A nanobody against a bacterial acylphosphatase

The surface we are looking at is an exposed strand of the target and the helix lying beside it. The strand offers backbone groups for hydrogen bonding and a few greasy side chains, while the helix is rich in acidic residues. The target is an acylphosphatase from an unclassified member of Candidatus Omnitrophota, possibly one domain of the full protein.

The target sequence is: MIAHILYSGRVQGVGFRYTVHRYALDLGLKGTVRNSAAGDVEIYVQGAQDDIDKMCSLIERHFDGYISNKEISYSKEDKVYHDFRITF

The starting nanobody is: QVQLVESGGGLVQAGGSLRLSCAASGRTSSIYFMGWFRQAQGKEREFVATIHAKKNFTYYTNSVKGRFTISRDDATNTVYLQMNSLKPEDTAIYYCAAAVDSDESSAYYAEYMDYWGQGTQVTVSS

Predicted starting complex, target first:
């Protein structure tokens, strides 16, 4: 399972990407997180869907009040991510 | 108790647009997620899009992302699905659904939906 997630709001410059990275590693998830030019945080995450949902719940609890929008799409594609990285 | 009434289905040529509406009535304050599933002939009912009742959180199946947009009008308890760039493979009966459980799995699994509309046919001709 791969999810593509966009978080909008006061999400850049607040430690968002590093917090995502920590939760993804703790859950054994693979993928990437980056700041987008539009001011969003973009995540591609691969793993079991309940682990992806758990990562989202942890992020949203930690950054309650900062997130104004979330958009997520789910695909059954098996892209091969070998780790979880912060990218640019 | 919640009732869901869909409207806006029809026949459209490939590349066209349709807007579906789903009006909720009854105990609407109990709804956490509301959205759309579809069933093509001979296939299982599949998730399309849902929206959280109180947050601006939207959930899509990947095949409709960028083409479909879900939105809600809180004043009328109505959820809309704007369907652009329609393809023949989008042909299906579209069902409005609502979940009263706040668990995020309730946003996209049909088994967690507590209420269903009667469905509206969308047919996309080539």

Residues are numbered sequentially along each chain, without an antibody numbering scheme. All the structures and outcomes here are computed predictions, and none comes from an experiment.

At the start, the binder's CDR2 and adjoining framework, N56 to N62, run along the target's strand, pairing backbone to backbone with K70, I72 and Y74. The binder's CDR3 reaches the helix around Q49 and D53. Each round alters the best design so far and is compared with it.

We begin with F57L in CDR2, where the phenylalanine rests against the target's E60, I67 and K70. The swap is predicted to be severely damaging. The variant has no reliable placement on the target, which suggests that leucine, though hydrophobic, cannot replace the broad, flat ring.

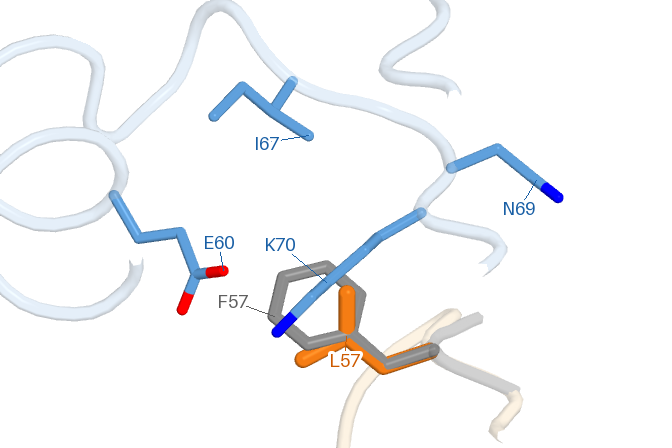
F57L is overlaid on the earlier pose near target E60, I67, N69 and K70, with the old side chain gray, the new one orange and target residues blue. Each close-up shows one of several predicted models, with close polar atoms joined by dashes; only those that persist from model to model count as bonds in the text.

Round two combines F57L with Y108L. The CDR3 tyrosine touches the target's Q49, D53 and Y74, and hydrogen bonds to D53. This pair is expected to be a much weaker binder. Again the model cannot settle on a pose, and since F57L does that alone, we learn little about Y108L.

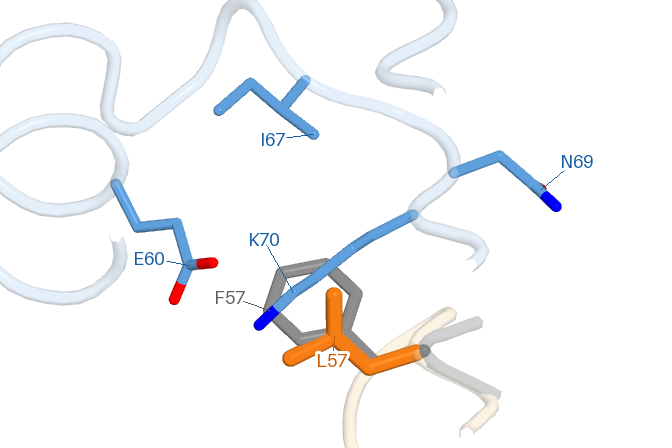
F57L is overlaid on the earlier pose beside target E60, I67, N69 and K70.

Next comes T58W. This CDR2 threonine pairs its backbone with the target's K70 and I72, and makes a further hydrogen bond to the K70 backbone. The swap is predicted to be beneficial, and we carry it forward. Tryptophan keeps the backbone pairing and lies against the target's N69 and E71, while the binder's N56 gains a hydrogen bond to N69. Covering more of the strand probably outweighs the bond that threonine supplied.

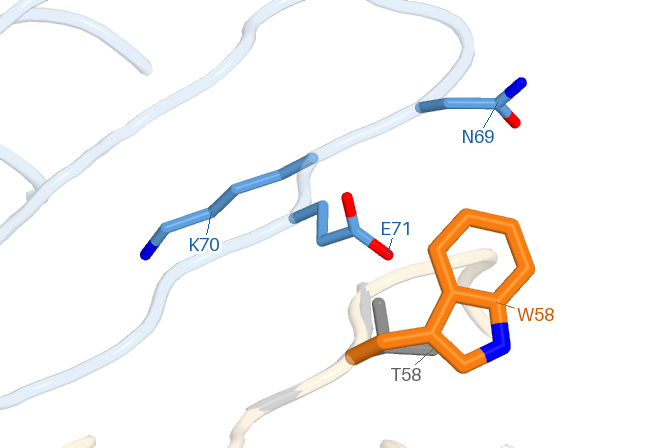
T58W is shown with target N69, K70 and E71.

Round four tries W58Q with Y59F, changing that tryptophan and the neighboring tyrosine, which leans on the target's I72 and Y74. The variant is predicted to bind far more weakly. No trustworthy pose emerges, and this round cannot divide the blame between the two swaps.

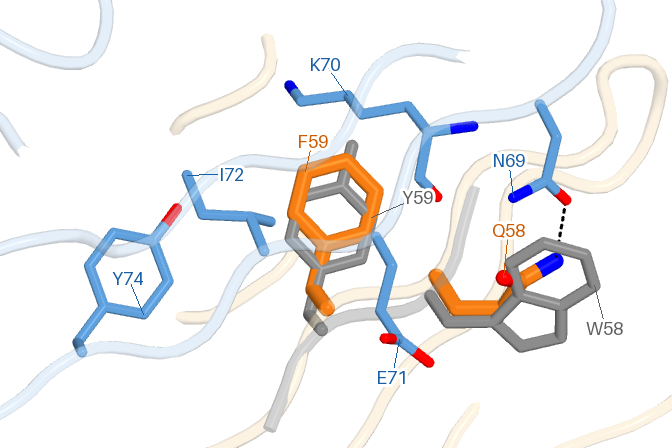
W58Q and Y59F are shown with target N69, K70, E71, I72 and Y74.

Now take S102R, at a CDR3 serine with no lasting hold on the target. It is predicted to be advantageous and joins the best design so far. Arginine makes no consistent contact either, and the binder's Y59 loses touch with the target's Y74, so the contacts do not explain the gain. Positive charge might suit the acidic helix from a distance, but that is conjecture.

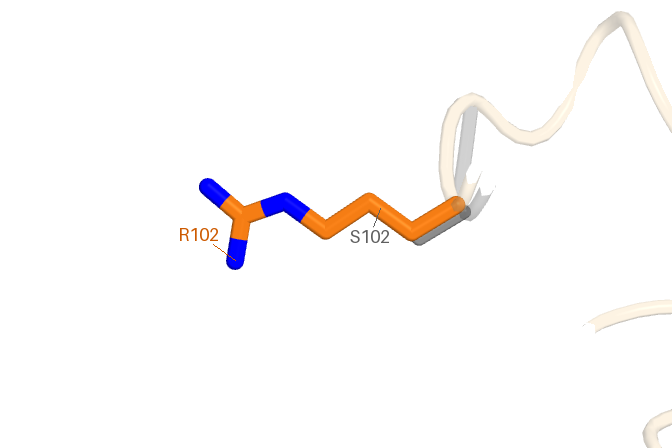
S102R is shown, with no target residue near enough to draw.

Round six pairs Y59D with E104D. The tyrosine sits against the target's I72, and the CDR3 glutamate forms a salt bridge with K70 while lying near the like charges of D53 and E60. Together the swaps are predicted to be strongly deleterious. The binder cannot be placed with confidence. Burying aspartate against isoleucine could be costly, and a shorter acid might miss K70, but neither effect is isolated here.

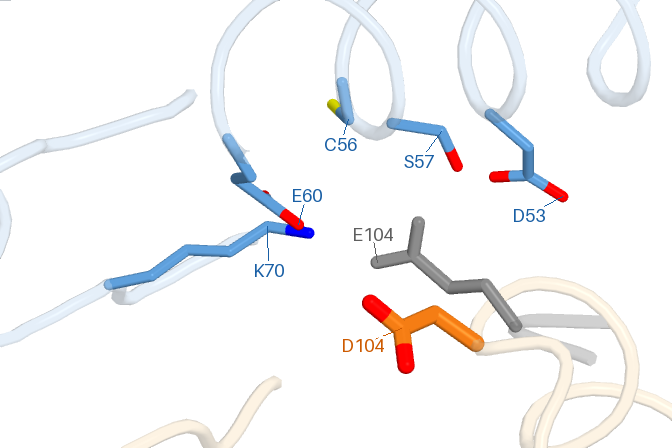
E104D is overlaid on the earlier pose near target D53, C56, S57, E60 and K70.

With S106A we change another CDR3 serine that has no regular partner on the target. The swap is predicted to be neutral and is not kept. Alanine finds no partner either, so this hydroxyl seems to matter little.

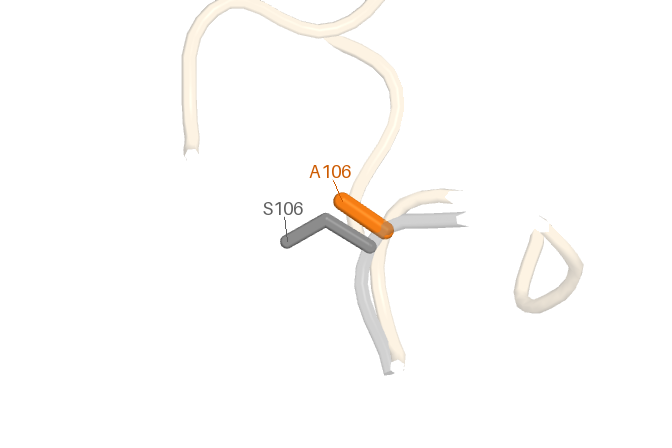
S106A is shown, with no target residue within drawing range.

Round eight makes Y59M, replacing the ring that meets the target's I72. We get what is expected to be a far weaker binder. Its pose is uncertain, and a flexible, greasy chain is apparently no substitute for tyrosine.

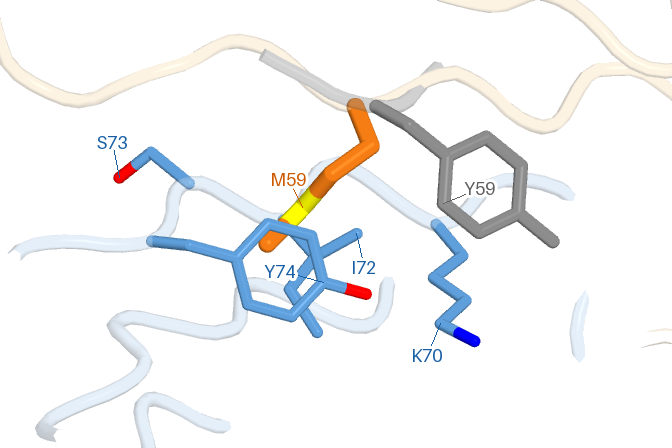
Y59M is overlaid on the earlier pose beside target K70, I72, S73 and Y74.

Then comes N56Y in CDR2. The asparagine touches and hydrogen bonds to the target's N69, and its backbone bonds to K70. The prediction is that this swap is highly damaging. No dependable pose remains, perhaps because a bulky ring cannot fit where the small amide bonds at the start of the paired strand.

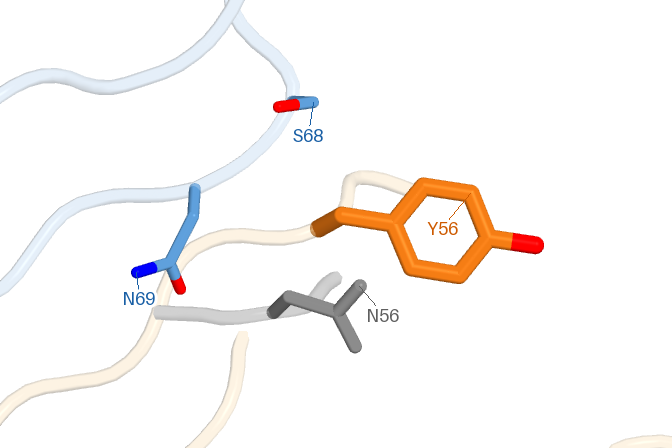
N56Y is shown with target S68 and N69.

Round ten, W58T, restores threonine where tryptophan covers the target's N69 and pairs with K70 and I72. The variant is predicted to bind more weakly. Backbone pairing survives and the extra bond to K70 returns, but the contact with N69 goes, as does the hydrogen bond from the binder's N56. That supports our reading of round three.

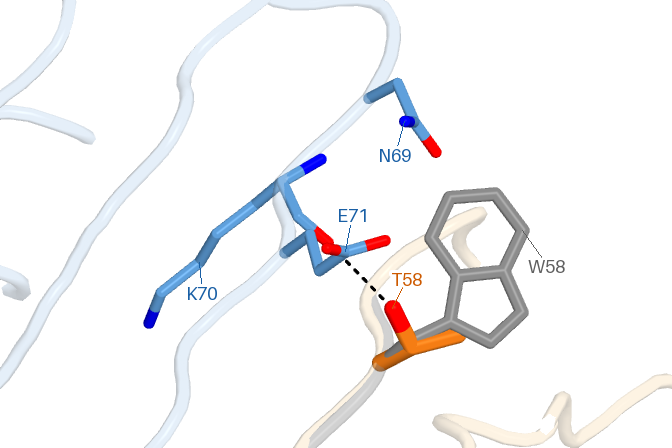
W58T is shown with target N69, K70 and E71.

Round eleven combines W58T with E104L, changing both the ring over the target's N69 and the glutamate bridging to K70. This is predicted to be severely deleterious. The model finds no convincing pose. Because W58T alone costs less, leucine at 104 probably adds to the harm, perhaps by putting a greasy group among charged ones.

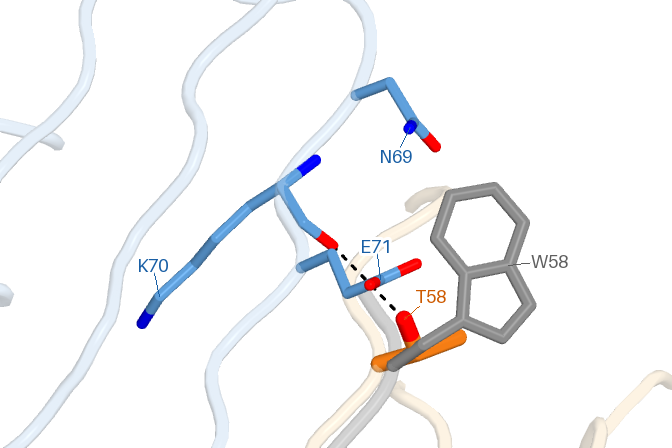
W58T, one of this round's two swaps, appears with target N69, K70 and E71.

Now Y59F is tried by itself, removing only the hydroxyl from the tyrosine beside the target's I72. Binding is predicted to be much weaker, and the pose becomes unreliable. No hydrogen bond to the target is seen for that hydroxyl, so the contacts leave the loss unexplained. This swap could, however, account for round four on its own.

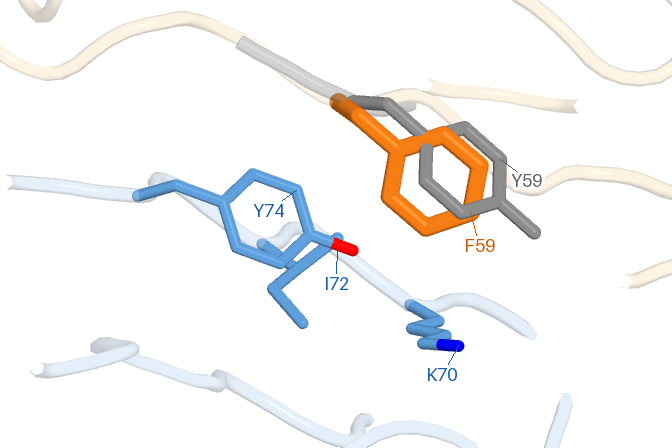
Y59F is overlaid on the earlier pose near target K70, I72 and Y74.

Round thirteen brings S105P and Y109R, both in CDR3. The serine only grazes the target's D50 and D53, and the tyrosine hydrogen bonds to Q49. The result is expected to be a much stronger binder, and both swaps are kept. Arginine retains a hydrogen bond to Q49, lies against it and adds a salt bridge to D50, while proline makes no lasting contact. Elsewhere, the binder's F57 and Y59 regain the target's I67 and Y74, and its E104 loses both the bridge to K70 and the unfavorable closeness to E60. Charge pairing with the helix is a plausible cause, but proline may also help by stiffening the loop, and we cannot separate them.

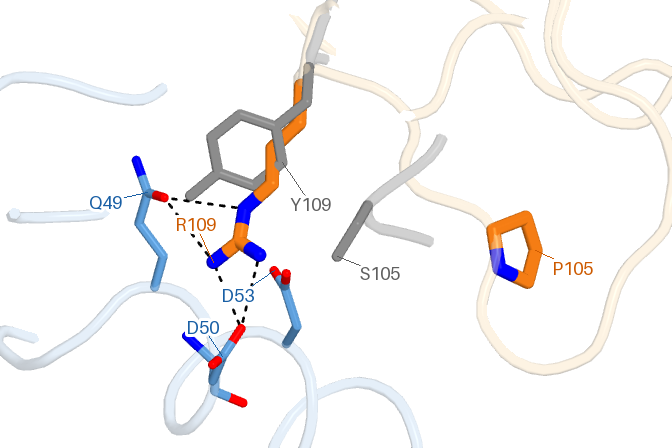
Y109R and S105P are shown with target Q49, D50 and D53.

Round fourteen tries F57I with Y59V. The phenylalanine now meets the target's E60, I67, N69 and K70, and the tyrosine meets I72 and Y74. The pair is predicted to be very damaging. Valine keeps both partners, but isoleucine reaches only K70. The binder's F47 also loses the target's Y74, though P105 picks up the target's C56. The smaller side chains probably fill the interface less well, with the share of each unknown.

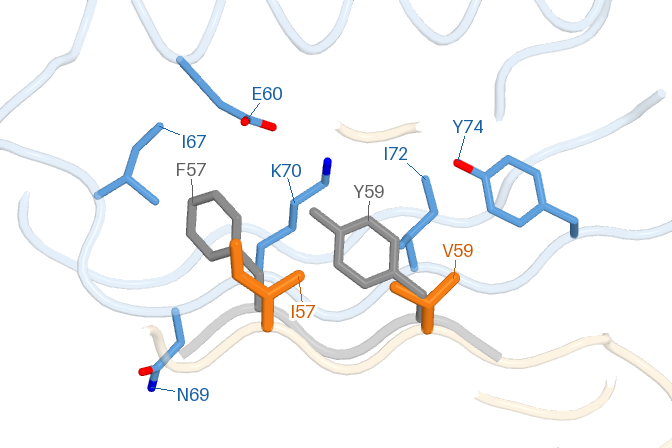
F57I and Y59V are shown with target E60, I67, N69, K70, I72 and Y74.

Next, F57N replaces the same ring, lying between the target's E60 and strand, with an amide. This variant is expected to be a much weaker binder. It has no clear pose, consistent with a site that needs a large aromatic face, which neither asparagine, leucine nor isoleucine provides.

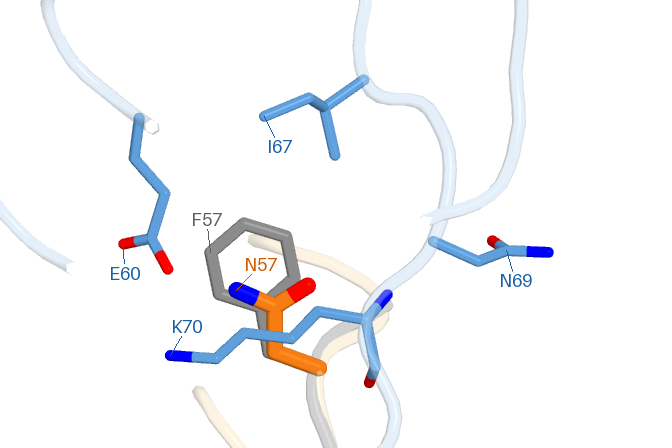
F57N is overlaid on the earlier pose beside target E60, I67, N69 and K70.

Round sixteen joins W58T to R109E. Tryptophan covers the target's N69, and arginine engages Q49 and D50. The combination is predicted to be strongly deleterious. Threonine keeps the backbone pairing without covering N69, and glutamate still hydrogen bonds to Q49 but cannot bridge to D50. The reversed charge probably hurts, although W58T carries its own predicted cost.

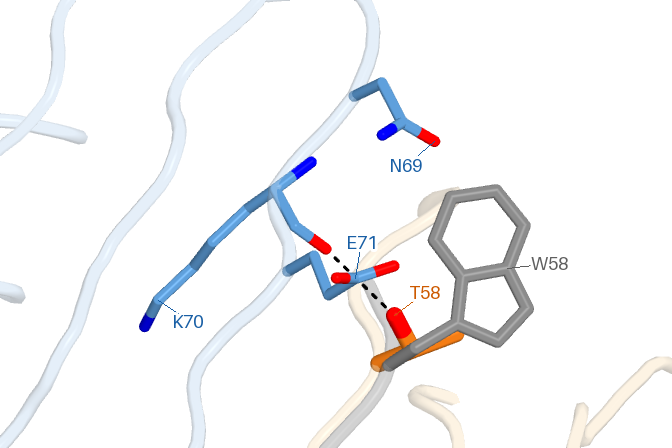
W58T from this pair is shown with target N69, K70 and E71.

Y59D now comes alone, at the tyrosine resting on the target's I72 and Y74. The design is predicted to bind far more weakly. It lacks a credible pose, as we might expect when a short acid faces hydrophobic neighbors.

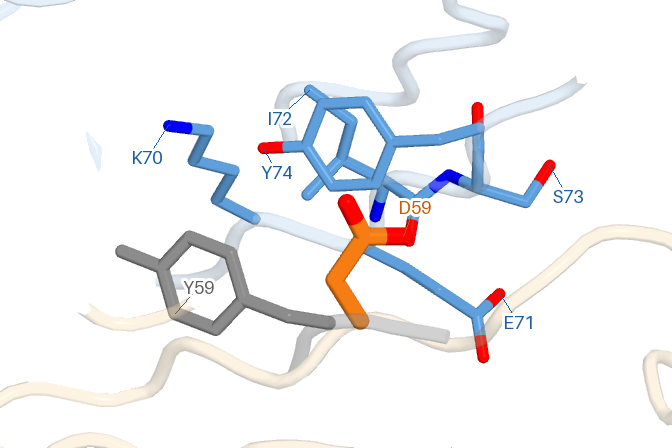
Y59D is overlaid on the earlier pose near target K70, E71, I72, S73 and Y74.

Round eighteen is Y108R. The tyrosine touches the target's M1, Q49, D53 and Y74, and hydrogen bonds to D53. The swap is predicted to be damaging. Arginine forms a salt bridge with D53 and keeps Y74, but loses M1 and Q49, while the binder's E104 moves against the target's D53 and C56 and nearer its E60. The new charge pair apparently does not repay the lost ring contacts and the crowding of acids.

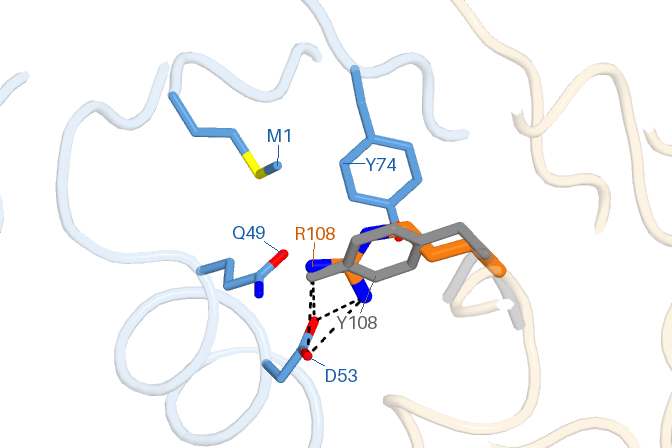
Y108R is shown with target M1, Q49, D53 and Y74.

The best design overall is the one from round thirteen, carrying T58W, S102R, S105P and Y109R. It is predicted to bind much more tightly than the starting nanobody, with a confidently modelled interface.

Its sequence is: QVQLVESGGGLVQAGGSLRLSCAASGRTSSIYFMGWFRQAQGKEREFVATIHAKKNFWYYTNSVKGRFTISRDDATNTVYLQMNSLKPEDTAIYYCAAAVDRDEPSAYRAEYMDYWGQGTQVTVSS

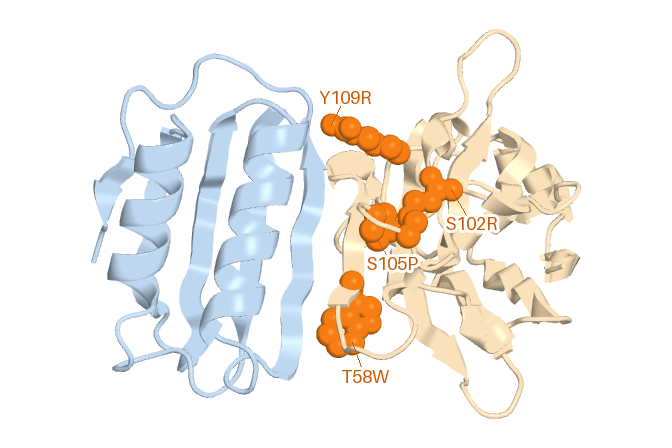
The final complex has the target in pale blue and the binder in pale orange, with side chains that differ from the start as orange spheres.

So what does this target want? Along its strand, the predictions favor backbone pairing with K70, I72 and Y74, supplied by the binder's N56, W58, Y60 and N62. They favor a small amide at binder position 56, phenylalanine at 57, tryptophan at 58 and specifically tyrosine at 59. The binder's framework F47 and K65 add contacts with the target's Y74, H4 and S73, though these positions go untested.

At the helix, the predictions favor tyrosine at binder position 108 and arginine at 109, facing the target's Q49 and D50. That arginine is only tested together with proline at 105, and the benefit of arginine at 102 remains unexplained. They argue against shrinking the CDR2 aromatics, putting bulk at 56, placing an acid at 59 or probably at 109, and trading the ring at 108 for a salt bridge.